Client: The target is the ribonuclease P protein component from Rickettsia peacockii: MSITSLKNQKEFELINKLGKKLHERYFILVIATKLPKIFLESKYNTFLGIKVSRKLSKKAVVRNKIKRRIRHLIRIIVSDSSFKAIKFAMIIIPRKGFEEINFSHLNYELSKVILRNM

The starting minibinder is: NNEGLSPEEREEREARRAPVERPKRKARDELMILKAKLQHLKSQGDSARNLRAQAKTRREIRKYQGLIAGYNRQLEMIQ

Predicted complex (target, then binder):
Amino acid sequence: MSITSLKNQKEFELINKLGKKLHERYFILVIATKLPKIFLESKYNTFLGIKVSRKLSKKAVVRNKIKRRIRHLIRIIVSDSSFKAIKFAMIIIPRKGFEEINFSHLNYELSKVILRNM
Amino acid sequence: NNEGLSPEEREEREARRAPVERPKRKARDELMILKAKLQHLKSQGDSARNLRAQAKTRREIRKYQGLIAGYNRQLEMIQ
């Protein structure tokens, strides 16, 4: 397993500045494949940030459930051999309707946008 | 294979292989996307439109599987 979280606001800002912004129906994806030295020196290959707006839900329990679902899906996606040799970082920002789509649908949408923009 | 090659020989071998390795990787990425698409379509029920989409997706999967097999064959011919 070679995935970790973005650690702090500075890392989020850095990836947001460097990354390609992709606006999808159920989420926004920021993806960066040319990474600064601090990420290149890490033992991890994938750096994941998740931002869930209070506008999506005021309940922390709901927002944390969404975050866990995203982490689970990304872990599955990046376990594929296509990601072995590539370091990259991403930020996922779920949009209105994210909770309404099922696992297979979300897996397809995330896999598609990540793989086509690496 | 790279056994017994100098660093320079390994770099040259990799350069000869890259024109096949790059499109092979792209084809593998598309195949992963298509497999995920098929699972999504299967979860949507059995309307005639959806079954036609599944059939099309299965044909695309077979096409990319064939492309990857061809690339592997080409790589076997490159030293």

Consultant: All the structures and binding effects we discuss are computed predictions, not measurements.

Client: Is binding better after p.His40Asn in the binder, or not?

Consultant: Not better; it's predicted to be about unchanged, so the parent sequence, our best design so far, stays. His40, in the binder's first helix, rests against target His105 and Tyr108. The smaller asparagine gives up Tyr108 but touches target Ser104 and hydrogen-bonds to the His105 backbone, while binder Asp29 loses its hydrogen bond to target Ser82. These changes may cancel out.

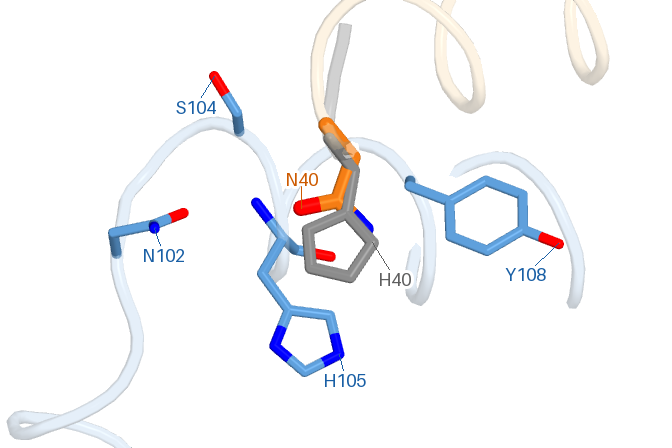
The p.His40Asn site, with the old side chain gray, the new one orange, and target Asn102, Ser104, His105 and Tyr108 blue. Here and below, any dashes link polar atoms that lie close in one sampled model; the text follows the consensus of the predictions, so the two can differ.

Client: Is binding impaired by p.Pro23Lys, p.Asp29Met and p.His40Pro together?

Consultant: No, it's predicted to be preserved, though nothing is carried forward. In the first helix, Met29 trades the hydrogen bond to target Ser82 for packing against Ser82 and Met118, keeping Leu115. Binder Pro40 exchanges target Tyr108 for Ser104, and position 23 has no lasting contact either way. One substitution could be masking another.

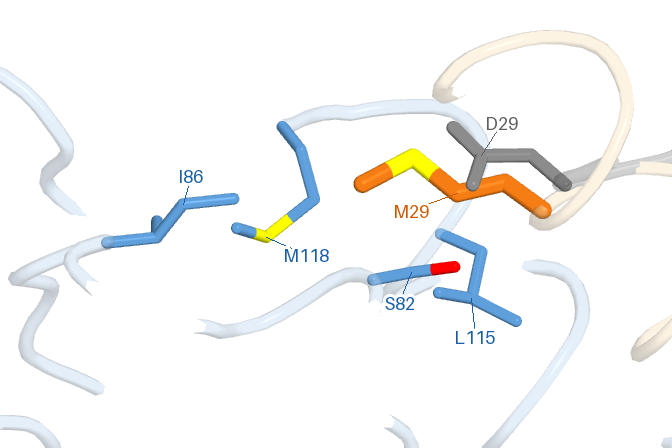
The p.Asp29Met site with target Ser82, Ile86, Leu115 and Met118.

Client: Which direction does affinity move with p.Arg28Asn and p.Lys37Val?

Consultant: Sharply downward in the prediction, so both are dropped. In the parent sequence, Lys37 lies against target Tyr108 and Arg28 only grazes target Ser81. The mutant cannot be placed reliably, so its contacts are unknown. Asparagine and valine both favor helices less than the residues they replace, which might unsettle the first helix.

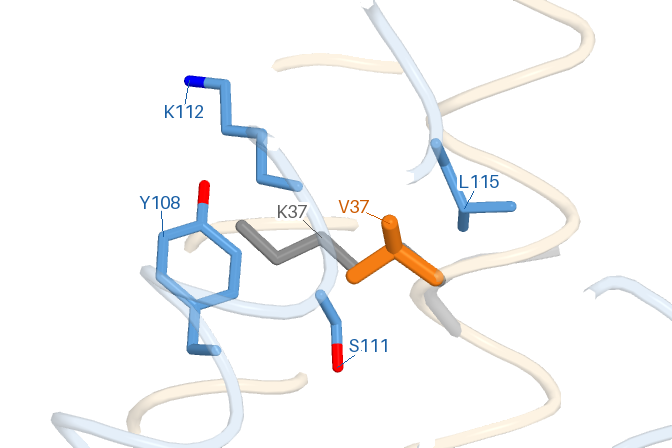
The p.Lys37Val site, with the old binder laid onto the new pose, beside target Tyr108, Ser111, Lys112 and Leu115.

Client: Is binding better after p.Ile33Leu, or not?

Consultant: It's predicted to be worse, and isoleucine stays. Binder Ile33 sits mid-interface against target Tyr108, Lys112, Leu115 and Arg116. Leucine picks up Ser111 but loses Tyr108 and Arg116, and neighboring binder Met32 shifts from target Ile77 and Leu115 toward Phe83 and Ser111. The two isomers are similarly hydrophobic, so shape probably matters here.

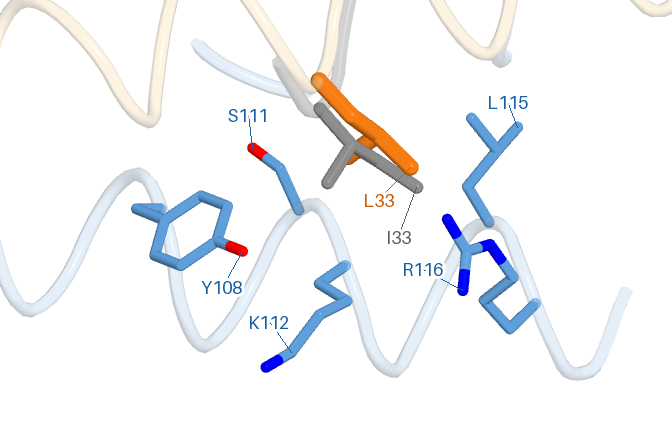
The p.Ile33Leu site with target Tyr108, Ser111, Lys112, Leu115 and Arg116.

Client: Is binding impaired by p.His40Phe and p.Asn72Ser?

Consultant: Not at all; predicted binding is enhanced, and this mutant becomes the parent sequence. Phe40 keeps histidine's contacts with target His105 and Tyr108 and adds Ser104, so a larger, nonpolar ring may suit this aromatic patch. Position 72, in the binder's second helix, has no persistent contact before or after. Phe40 is the likelier cause, but the two aren't separated.

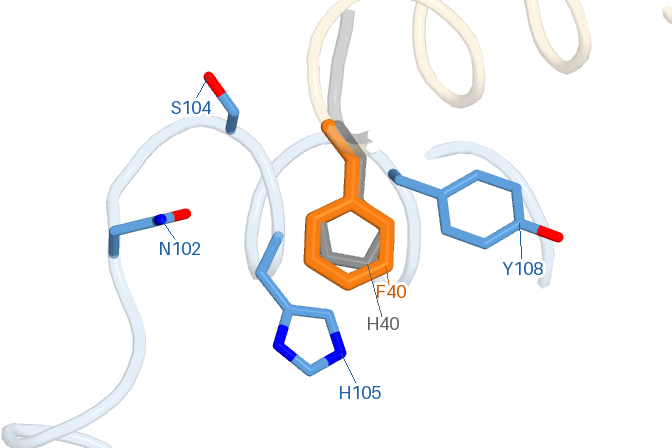
The p.His40Phe site with target Asn102, Ser104, His105 and Tyr108.

Client: Which direction does affinity move with p.Glu14Ala?

Consultant: Nowhere much; modelled affinity stays put, as does the parent sequence. Neither side chain engages the target from this early part of the first helix. Binder Phe40 slips off target Ser104 at no evident cost.

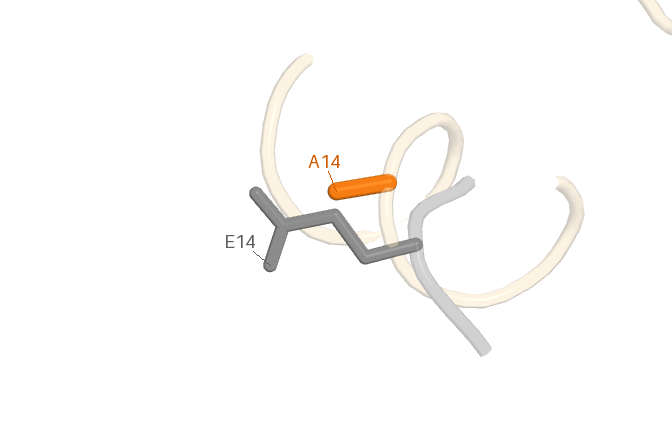
The p.Glu14Ala site, with no target residue near enough to draw.

Client: Is binding better after p.Pro23Lys, p.Asp29Ala and p.Ala48Pro, or not?

Consultant: Better, yes, by prediction, and all three join the parent sequence. Ala29 gives up the hydrogen bond to target Ser82, keeps Leu115 and gains Phe83. Binder Arg28, Met32 and Ala36 also gain packing against target Ser82, Phe83 and Asn107, respectively. Removing a charge beside hydrophobic residues plausibly helps. Binder positions 23 and 48 make no stable target contact, but removing a proline from the first helix and adding one to the second could matter too.

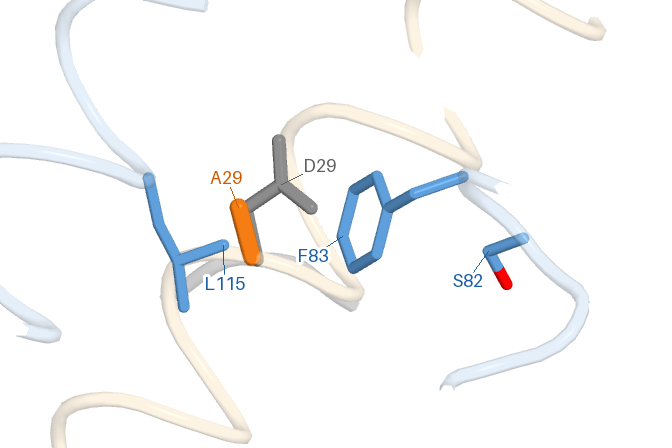
The p.Asp29Ala site with target Ser82, Phe83 and Leu115.

Client: Is binding impaired by p.Lys37Met and p.Gln44Arg?

Consultant: Yes, it's predicted to be impaired, so neither is kept. Met37 touches target Tyr108 as lysine does, while Arg44 loses glutamine's faint contact with target Asn102. Farther back along the helix, binder Arg25 leaves target Phe83 and Ile86, and binder Arg28 stops packing against target Ser82. Those losses may matter, but the local contacts don't explain them.

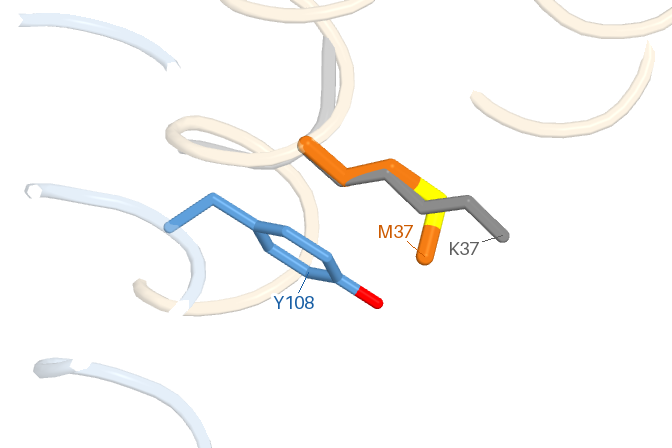
The p.Lys37Met site with target Tyr108.

Client: Which direction does affinity move with p.Ile33Gln?

Consultant: Steeply downward, as computed, and Ile33 remains. The mutant has no trustworthy bound arrangement. Isoleucine nestles among target Tyr108, Leu115 and the long side chains of Lys112 and Arg116, where burying a polar amide is probably costly.

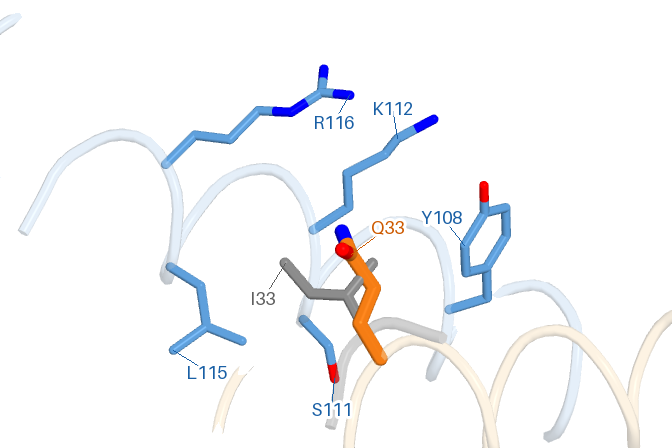
The p.Ile33Gln site with target Tyr108, Ser111, Lys112, Leu115 and Arg116.

Client: Is binding better after p.Gln39Met and p.Phe40His, or not?

Consultant: Not better; it's expected to be about the same, so the parent sequence keeps Gln39 and Phe40. Either residue at 39 merely brushes target Ser104. Histidine here reaches target Ser104, His105 and Tyr108, just as phenylalanine does, though some packing elsewhere is lost. This tempers the case for phenylalanine, unless binder Met39 is compensating.

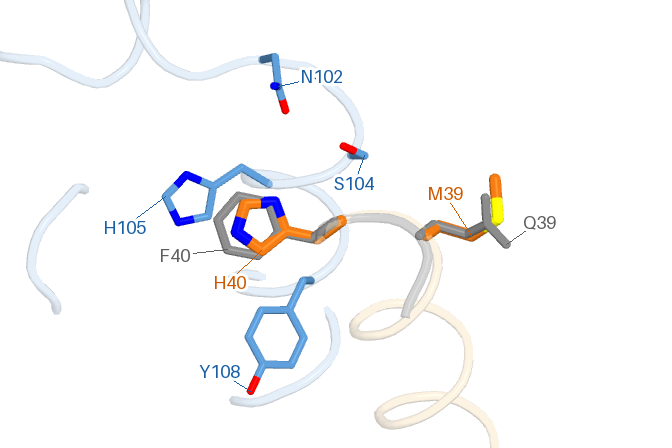
The p.Phe40His and p.Gln39Met sites with target Asn102, Ser104, His105 and Tyr108.

Client: Is binding impaired by p.Arg28Val, p.Ile33Tyr and p.Ala36Val?

Consultant: Yes, severely in the prediction, and none is retained. Val28 loses arginine's salt bridge to target Asp80. Binder Tyr33 keeps isoleucine's partners and Val36 adds target Ser111, while binder Ser43 loses its hydrogen bond to target Ser104. The missing charge pair or crowding at the center could be responsible; no single substitution can be blamed.

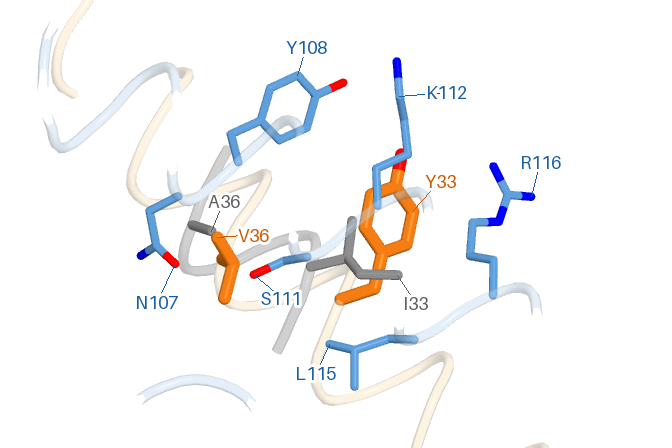
The p.Ile33Tyr and p.Ala36Val sites with target Asn107, Tyr108, Ser111, Lys112, Leu115 and Arg116.

Client: Which direction does affinity move with p.Ala29Trp?

Consultant: Upward, as modelled, and Trp29 enters the parent sequence. Alanine touches only target Phe83 and Leu115. Tryptophan keeps both, adds Met118 and Ser82, and hydrogen-bonds to that serine, although binder Arg25 and Met32 lose touch with target Phe83. This lone substitution earns the credit, probably because its broad ring covers the hydrophobic patch while offering a hydrogen-bond donor.

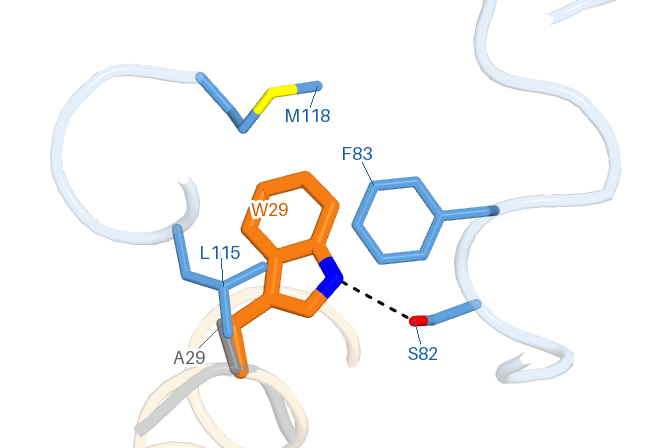
The p.Ala29Trp site with target Ser82, Phe83, Leu115 and Met118.

Client: Is binding impaired by p.Arg25Met and p.Lys37Leu?

Consultant: No, predicted binding is preserved, and the parent sequence stands. Leu37 maintains the contact with target Tyr108, suggesting that lysine's charge is dispensable. Binder Arg25 leans on target Ile86, which methionine only skims. Binder Trp29 shifts from target Phe83 to Ile86, and binder Ser43 gains a hydrogen bond to target Asn102, perhaps making up the difference.

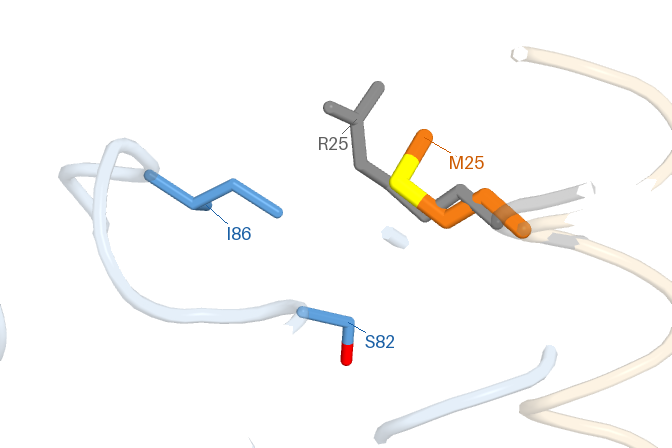
The p.Arg25Met site with target Ser82 and Ile86.

Client: Is binding better after p.Glu30Gly, p.Met32Lys and p.Phe40Ser, or not?

Consultant: It's predicted to be far worse, so all are discarded. Gly30 loses the salt bridge to target Arg116 and may loosen the helix. Binder Ser40 hydrogen-bonds to target His105 but abandons Tyr108. Binder Lys32 still touches target Ile77 and Leu115, adding a salt bridge to Asp80 and hydrogen bonds to the Ile76 and Ile77 backbone. The new polar contacts apparently cannot offset the losses, though each substitution's share is unknown.

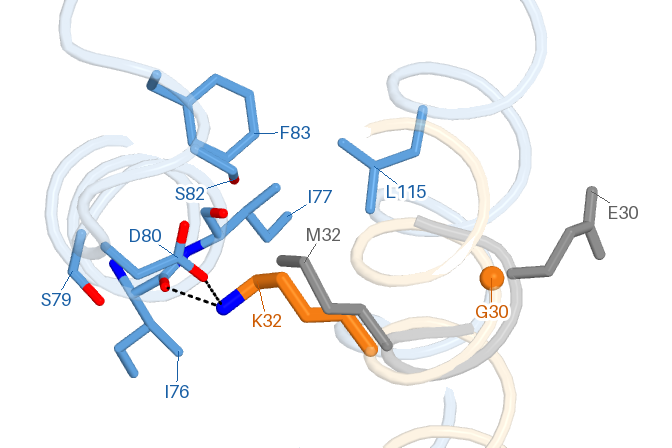
The p.Met32Lys and p.Glu30Gly sites with target residues including Ile76, Ile77, Asp80 and Leu115.

Client: Which design is best overall?

Consultant: The one carrying p.Pro23Lys, p.Asp29Trp, p.His40Phe, p.Ala48Pro and p.Asn72Ser relative to the start. It is predicted to bind far better, with a confidently modelled interface: NNEGLSPEEREEREARRAPVERKKRKARWELMILKAKLQFLKSQGDSPRNLRAQAKTRREIRKYQGLIAGYSRQLEMIQ

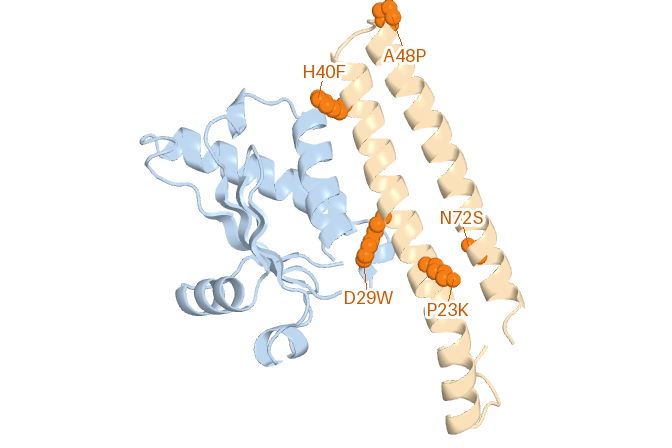
The whole final complex, with the target pale blue, the binder pale orange, and side chains that differ from the start as orange spheres.

Client: What does this target want from a binder?

Consultant: The predictions favor one helix presenting a largely hydrophobic face to target Tyr108 and Leu115. The clearest preferences are binder Ile33 at the center and Trp29 against target Ser82, Phe83, Leu115 and Met118. A ring at binder position 40 suits target His105 and Tyr108, though phenylalanine's edge over histidine is uncertain.

Combined substitutions give weaker support for keeping binder Met32, a small Ala36, and a side chain at 37 that reaches target Tyr108. The same goes for the flanking salt bridges, binder Arg28 to target Asp80 and binder Glu30 to target Arg116.

The predictions disfavor polar glutamine at binder position 33, and even leucine there. They also disfavor combinations that give up a flanking salt bridge while enlarging the central residues or trading hydrophobic side chains for polar ones.